A lone tryptophan, carried on a helix near the start of the chain, marks one end of this binding site. The target is an Hsp20/alpha crystallin family protein from the Bacteroidota/Chlorobiota group, and the binder is a 66-residue minibinder with two helices. All structures and binding effects here are computed rather than measured, so they may be mistaken.

Target sequence: MMKQNDEWLKTIEEVAGRIKDFIKANVQVDIDGDSPSPATATSSYPPMSVYYDADGFHIAAELPGMAKQDIAISLTDDGKVEISGNKGDGIDTNRAVVQLNDRYVGEFRRQVHLPKGLELDTASATASYTDGILRILIPRQAAPSKTGTTISID

Starting binder: QSEEEALEFFAELFEILFDLYNQAEYRYEKAKKEGNPKEAEREKRALDQLDELFGEFLKAFREFQQ

The two are predicted to dock like this:
């Protein structure tokens, strides 16, 4: 329904303001420059999208040409999802002359931090690997009881 | 349009929050690697502040979703 409710709007505007304050206090100026990528060389593989929606926290990693049993996913003690493995190139250099070789080859290990404020149920995490894309879903926990365990009179 | 605009605004803030988080985590790990505990502590406090902001973001998003 198109009910205009100020509560979520007020809250998100406060969040936006706090983000601006955080930037002023904590970030060296990089106003128009490219944001520093969190990854370089081996830490940038695999390419991935990380997003959050009604179902929870999602990681979609591009890992073409691997068997899923060669991909490792673990939850670290400090609250990160680690995706690791060893990617071969399938090229027999004894029988080929290579003109171009831009594909990633070798060991990889990449970590994605799970912000604690998202209150995720890591015990219920699932993963699938289809069409060269590894998809990890970490569901939301039930809402905290700070919204109330009391029964509404209305 | 207004519901779609709200979702786009949430998405922008989420992207900004995650970019800031990734940058702070990078600086944190770099400070630890370089043996700079004062810088590492500063970045750890920044990560804690960002975790709090993710919580407030979640609160607003859940209210929006009703």
């Amino acid at each position: 329904m198109m009910k205009q409710n100020d509560e979520w709007l007020k809250t998100i505007e406060e969040v936006a303001g706090r983000i601006k304050d955080f930037i002023k206090a904590n970030v060296q100026v990089d106003i128009d420059g490219d944001s520093p990528s969190p990854a370089t060389a081996t830490s940038s593989y695999p390419p991935m999208s990380v997003y959050y929606d009604a179902d929870g926290f999602h990681i979609a990693a591009e890992l073409p040409g691997m068997a899923k049993q060669d991909i490792a996913i673990s939850l670290t003690d400090d609250g990160k999802v680690e995706i690791s493995g060893n990617k071969g190139d399938g090229i027999d250099t004894n029988r080929a002359v290579v003109q171009l070789n831009d594909r990633y080859v070798g060991e990889f290990r990449r970590q994605v931090h799970l912000p604690k404020g998202l209150e995720l149920d890591t015990a219920s995490a699932t993963a699938s690997y289809t069409d060269g894309i590894l998809r990890i879903l970490i569901p939301r926990q039930a809402a905290p009881s700070k919204t109330g365990t009391t029964i509404s009179i209305d | 349009q207004s519901e779609e605009e709200a979702l786009e605004f949430f998405a922008e803030l989420f992207e900004i929050l995650f970019d800031l988080y990734n940058q702070a985590e990078y600086r944190y790990e770099k400070a630890k690697k370089e043996g700079n505990p004062k810088e590492a502590e500063r970045e750890k406090r920044a990560l804690d502040q960002l975790d709090e902001l993710f919580g407030e973001f979640l609160k607003a998003f859940r209210e929006f979703q009703q």

That tryptophan, target W8, meets binder A6, F10, E63 and F64. The binder covers a hydrophobic track running on through target I12, I19 and F22, and also touches the strands around target Y52 and H113. Mutations always belong to the binder. Each variant is built on the baseline, the best design so far, and compared with it.

## Variant 1

N22->F, E25->L and A46->Y together likely disfavor complex formation strongly. In the baseline, binder N22 rests on target P38, E25 forms a salt bridge with target K80 and lies against H113, and A46 touches target F22. The variant cannot be placed reliably, so its contacts are unknown. A tyrosine may be too bulky for the alanine's place.

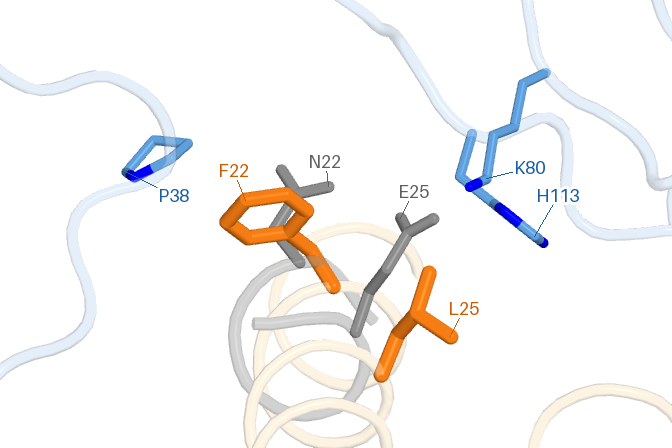
N22->F and E25->L near target P38, K80 and H113, with old side chains gray, new ones orange and target residues blue. Only one of the repeated predictions is pictured each time, with dashes for its possible hydrogen bonds; the description keeps to bonds found in a majority of the models.

## Variant 2

The L20->I, A46->E and L53->R variant is judged a far worse binder in the prediction. Binder L20 and A46 flank target F22, while L53 lies on target R18 and I19. No dependable complex emerges. Plausibly, the new charges suit this greasy patch poorly, especially an arginine beside target R18.

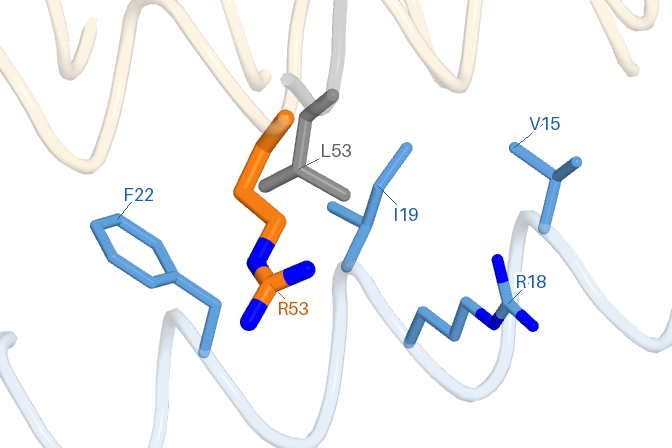
L53->R near target V15, R18, I19 and F22.

## Variant 3

Probably, E29->D, F54->Y and L58->M leave the binder holding the target less tightly. Binder E29 only grazes target K80, whereas F54 contacts target P115 and L118, and L58 contacts target Y52 and L118. The substitutions are conservative, yet the binding mode becomes uncertain, and the old contacts do not reveal why.

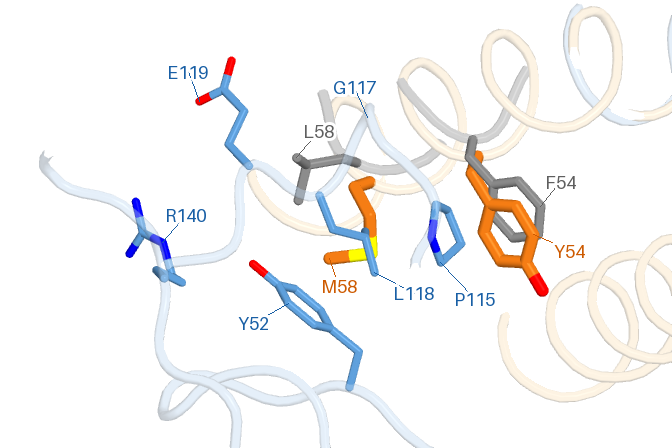
L58->M and F54->Y near target Y52, P115 and L118.

## Variant 4

For F18->S, E25->L and Q65->R, the computed verdict is a greatly impaired binder. The baseline has F18 on target V50, E25 paired with target K80, and Q65 hydrogen-bonded to target R140. The model finds no convincing arrangement. Serine gives up a large nonpolar surface, and arginine may repel target R140; either could contribute.

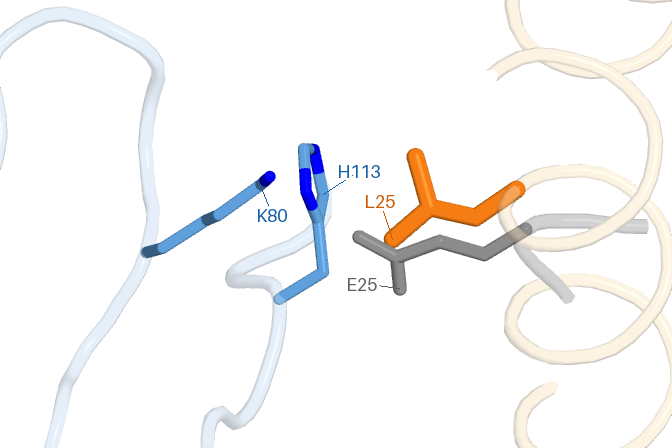
E25->L near target K80 and H113.

## Variant 5

With Y21->S, L58->F and Q65->H built in, the target is expected to find the binder a looser partner. Binder Y21 both lies against and hydrogen-bonds to target H113, L58 touches target Y52 and L118, and Q65 bonds to target R140. The new complex is unresolved. Serine probably cannot match the tyrosine's reach, though its effect is not isolated.

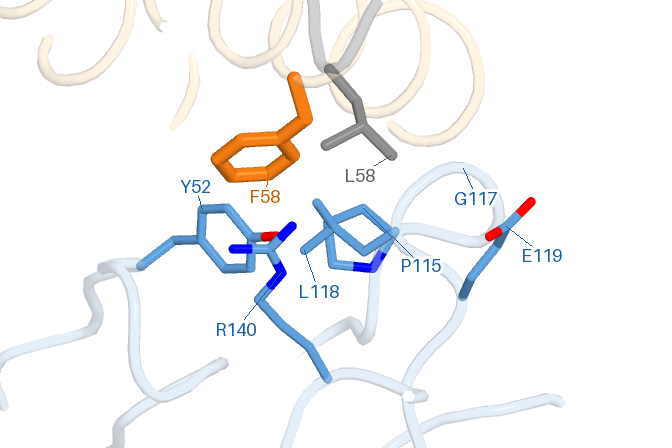
L58->F near target Y52, P115 and L118.

## Variant 6

Q23->Y, G55->T and E56->V likely leave complex formation about as it was. All three binder positions begin with only glancing contacts. Y23 now settles on target P38, V56 meets target V15, and T55 just brushes target G117 and E119. Binder L58 also reaches target E119. Extra contact at the rim apparently adds little, and the baseline stays.

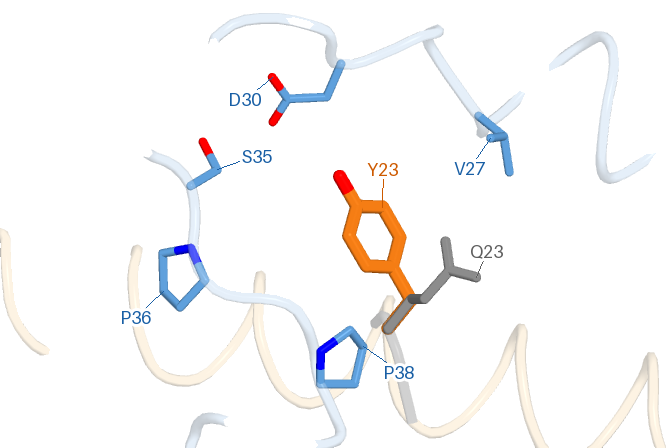
Q23->Y near target S35, P36 and P38.

## Variant 7

Set against the baseline, the E29->D, D51->P and R62->E variant is predicted to bind far worse. Binder E29 skims target K80, D51 hydrogen-bonds to the backbone of target K116, and R62 sits near the like-charged target R140. Reversing that charge looks attractive, but no trustworthy structure results. Proline within a helix may cause enough distortion to mask any benefit.

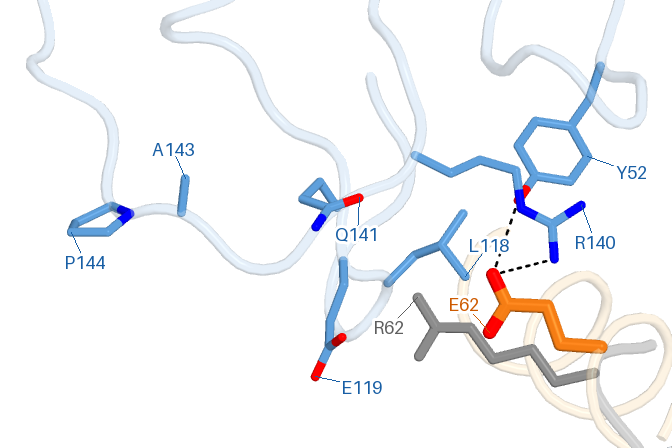
R62->E near target E119 and R140.

## Variant 8

Y21->L, D51->L and F64->L probably leave the binder gripping much less tightly. Leucine cannot make the side-chain hydrogen bonds from binder Y21 to target H113 or from D51 to the target K116 backbone. Nor does it offer the ring that F64 presents to target W8. With the binder's placement in doubt, these possible costs cannot be separated.

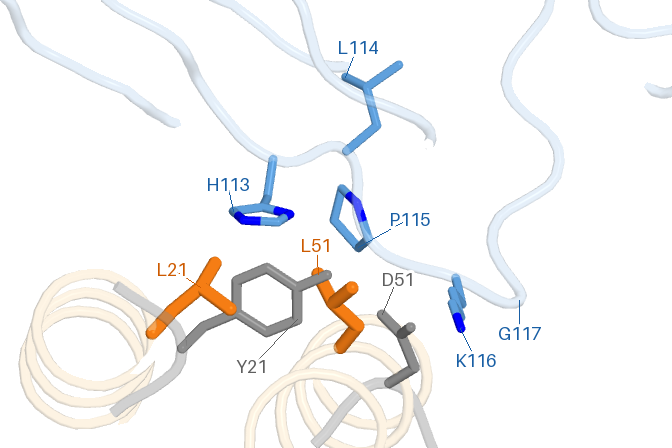
D51->L and Y21->L near target H113, P115 and K116.

## Variant 9

The predicted verdict on L13->F, A46->V and D51->Q is a severely impaired binder. Binder L13 fits against target I12 and A16, A46 against target F22, and D51 bonds to the target K116 backbone. No clear binding mode survives. The larger side chains may crowd the hydrophobic track, and glutamine changes both the reach and the charge of the aspartate.

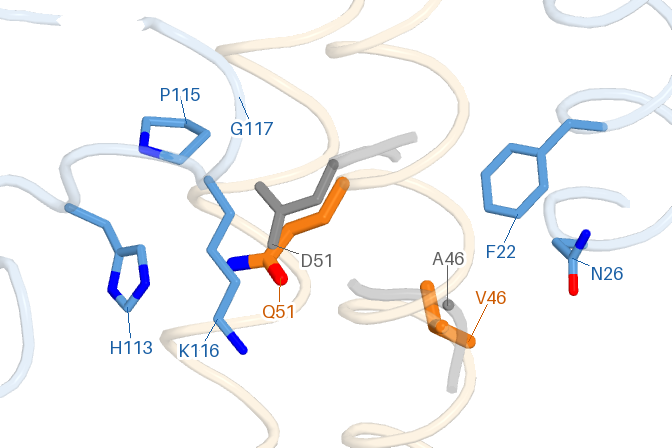
D51->Q and A46->V near target F22, H113 and K116.

## Variant 10

If F14->L, E29->R and A46->I are introduced, the target is predicted to find a much looser partner. Binder F14 lies on target Y51 and Y52, E29 is at the edge of target K80, and A46 touches target F22. The variant's position is uncertain. A lost aromatic ring, a positive charge near lysine and extra bulk at 46 are all candidate causes.

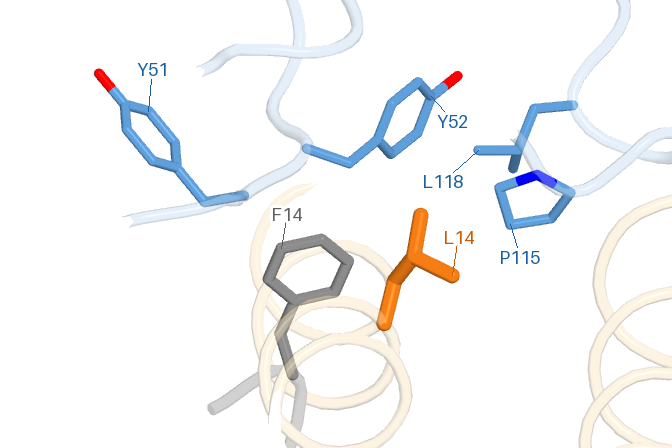
F14->L near target Y51, Y52, P115 and L118.

## Variant 11

F14->M, G55->L and R62->Y likely disfavor complex formation. Methionine replaces the binder ring beside target Y51 and Y52, leucine adds bulk near target G117, and tyrosine removes the positive charge near target R140. The model cannot settle on a complex. Both substitutions of F14 accompany losses, hinting that its ring is useful.

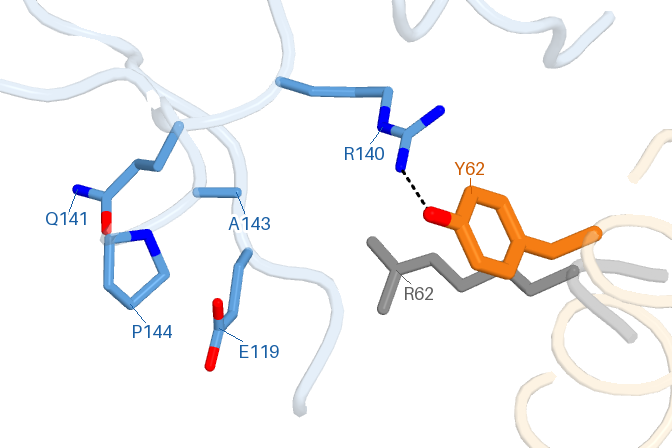
R62->Y near target E119 and R140.

## Variant 12

The F9->R, E25->L and Q49->E variant is judged a better binder in the prediction. Binder F9 lay on target I12, and R9 forms a salt bridge with target E13. L25 gives up the bridge to target K80 but stays against H113, while E49 keeps the contact with target F22. Binder F57 also gains target Y52, and L58 gains target E119.

The new charge pair may help, though no mutation is tested alone. E25->L, also present in variants 1 and 4, is evidently tolerable in this company. All three mutations enter the baseline.

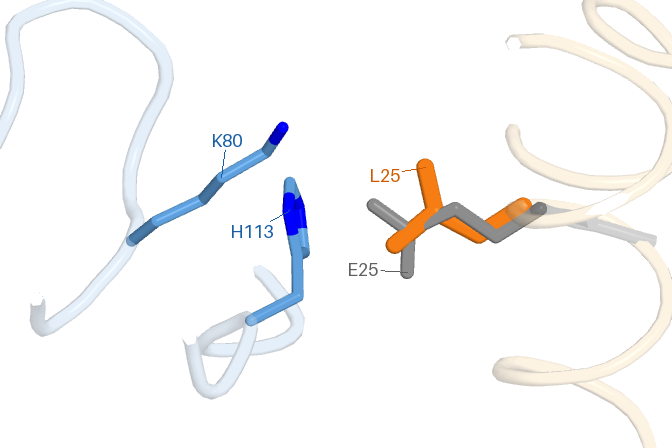
E25->L near target K80 and H113.

## Variant 13

Probably, F18->T, Q23->A and E63->M loosen the binder's hold. Binder F18 nestles among target V50, F57, V112 and P115, whereas T18 makes no lasting contact. Position 23 has none before or after. M63 touches target E7 and W8 but lacks the glutamate's hydrogen bond to the W8 backbone. Binder F14 picks up target L118 and F61 picks up target A54, which apparently cannot make up for these losses.

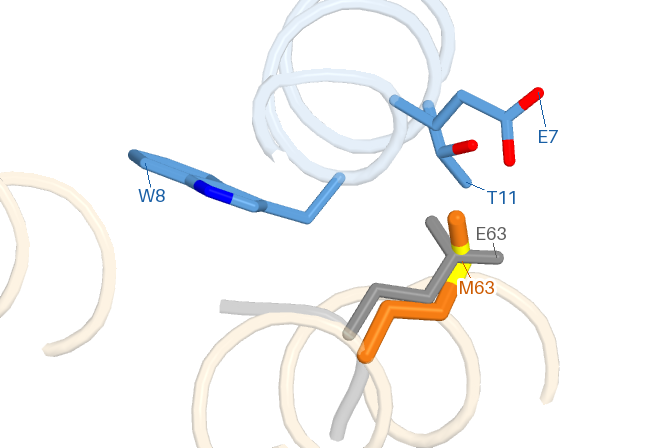
E63->M near target E7, W8 and T11.

## Variant 14

For L20->I, Q23->Y and E49->Y, the computed verdict is a roughly equivalent binder. I20 keeps the leucine's contacts with target F22 and I23. Y23 reaches target V27 and P38, where glutamine had no stable partner. Y49 retains target F22 and adds packing and a hydrogen bond with target R18, while binder E63 stops packing against target W8. Again, more rim contact brings no clear gain, and the baseline is kept.

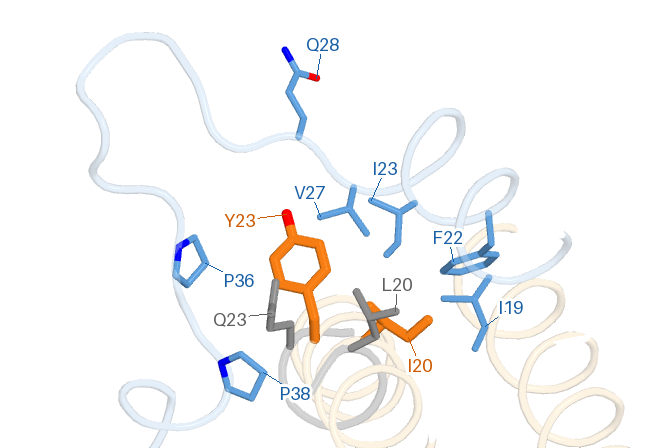
L20->I and Q23->Y near target F22, I23, V27 and P38.

## Variant 15

Given G55->D, L58->F and K59->D, the target is expected to find the binder a much tighter partner. G55 only brushed target G117, but D55 lies along target K116 and forms a salt bridge with it. Position 58 moves from target Y52, L118 and E119 to target H113, L114 and P115. Position 59 has no regular partner in either form.

The binder as a whole shifts. Its F14 leaves target Y51 and Y52, its F18 trades target V50 for M48 and R110, and its D19 forms a salt bridge with target R110. The gain may come from this new seating, with acids meeting basic residues. L58->F also appears in variant 5, so it does not guarantee a gain. All three mutations are carried forward.

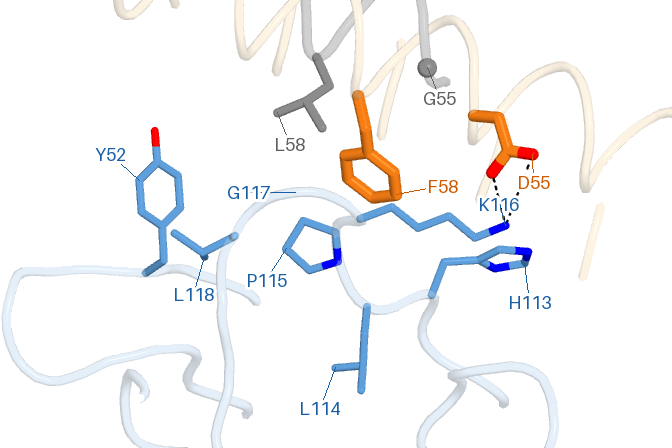
L58->F and G55->D near target Y52, H113, L114, P115 and K116.

## Variant 16

L17->I, Y21->A and F54->M likely weigh heavily against complex formation. In the current baseline, L17 touches target I19 and F54 rests on target H113. Binder Y21 also lies on target H113 and hydrogen-bonds to target K80 and Q111. The variant has no reliable placement. Removing both rings from target H113 is a plausible cause.

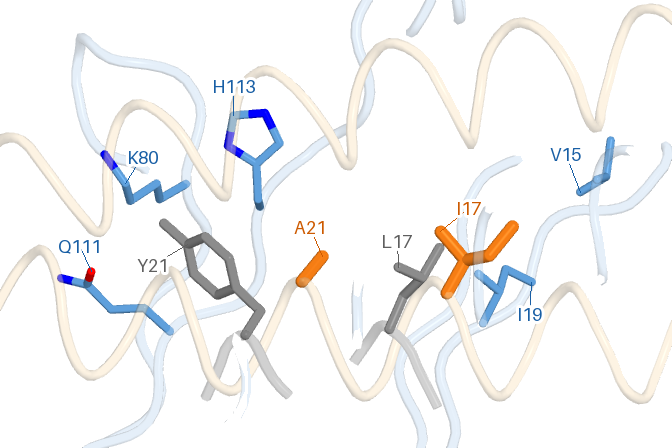
Y21->A and L17->I near target I19, K80, Q111 and H113.

## Variant 17

Compared with the baseline, the L25->F, E49->V and F58->L variant is predicted to bind far worse. Position 25 moves from target Q111 to H113, and V49 keeps target F22. L58 abandons target H113, L114 and P115 for Y52 and L118.

The binder slides toward its earlier seating. Its F14 regains target Y52, its F18 swaps target M48 and R110 for V50 and F57, and its D19 loses the bridge to target R110. This suggests that F58 helps hold the newer arrangement, although the other mutations may contribute.

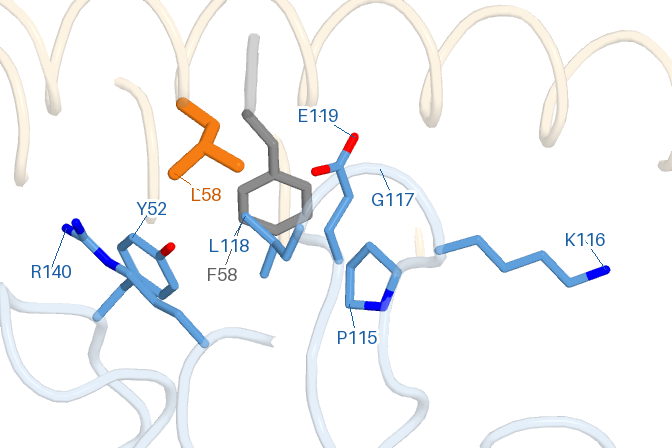
F58->L near target Y52, P115 and L118.

## Variant 18

L50->F, L53->N and E63->W probably leave the binder attached far less tightly. Binder L50 and L53 both contact target F22, L53 also covers target R18 and I19, and E63 lies against target W8. The resulting complex is too uncertain to read. Asparagine puts a polar group on the hydrophobic track, and the larger rings may not fit.

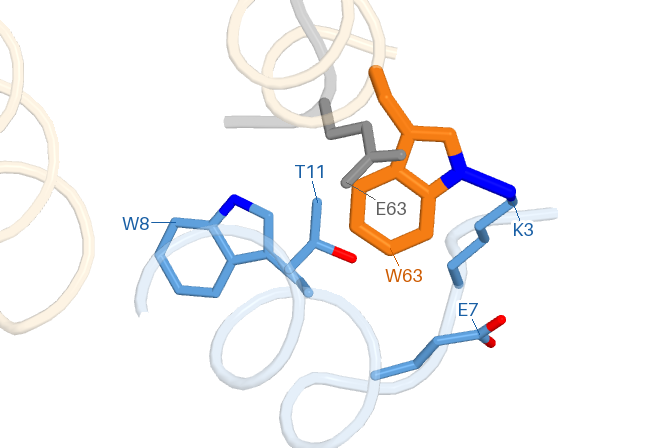
E63->W near target E7, W8 and T11.

## Variant 19

The predicted verdict on D51->E, F54->H and F58->L is a greatly impaired binder. Binder D51 forms a salt bridge with target K80 and a hydrogen bond with H113, despite the nearby negative charge of target D78. Binder F54 and F58 both press on target H113. No credible binding mode is found, perhaps because all three mutations disturb the same patch.

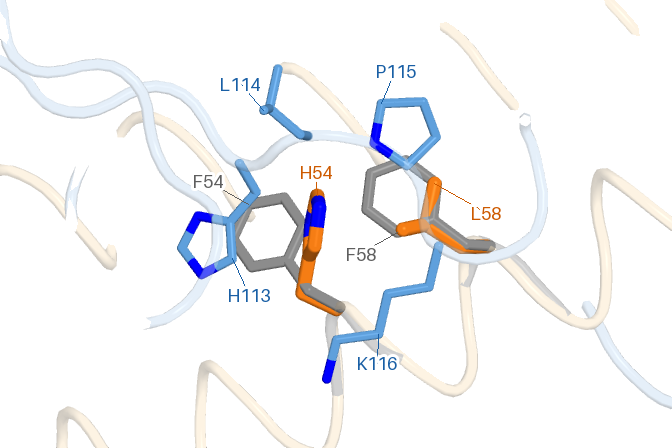
F58->L and F54->H near target H113, L114, P115 and K116, with the variant laid onto the baseline's pose.

## The final design

Variant 15 is the best overall, with a confidently modelled interface and predicted binding far better than the start. It carries F9->R, E25->L, Q49->E, G55->D, L58->F and K59->D.

Final binder: QSEEEALERFAELFEILFDLYNQALYRYEKAKKEGNPKEAEREKRALDELDELFDEFFDAFREFQQ

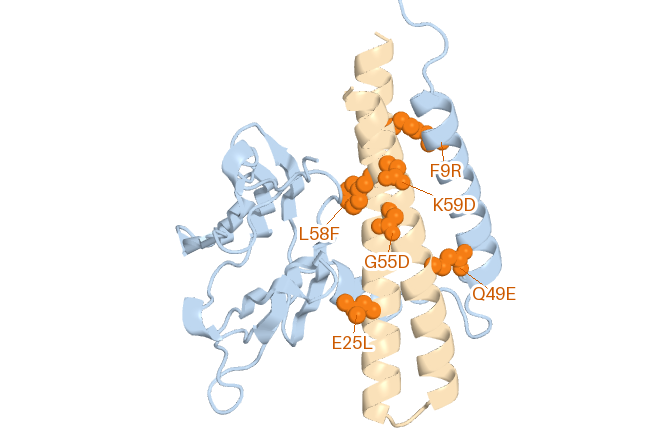
The whole final complex, with the target pale blue, the binder pale orange and side chains that differ from the start as orange spheres.

## What this target wants

The predictions favor nonpolar cover along the target's helical track: binder F10 and F64 at target W8, and binder L13, L17, L20, L50 and L53 across target I12, I19 and F22. Beside target F22, they favor a small alanine at binder position 46.

On the strands and the adjoining loop, they favor aromatic side chains. Binder Y21, F54 and F58 gather around target H113, F14 meets target V50, and F18 covers target M48 and V112. Around these sit complementary charges: binder R9 with target E13, D19 with target R110, D51 with target K80, and D55 with target K116.

The predictions argue against stripping those rings, enlarging A46, making L53 polar or charged, or replacing D51. Larger side chains at rim positions 23 and 49 add contacts without clear benefit. Because mutations always come in groups, each of these preferences remains an inference.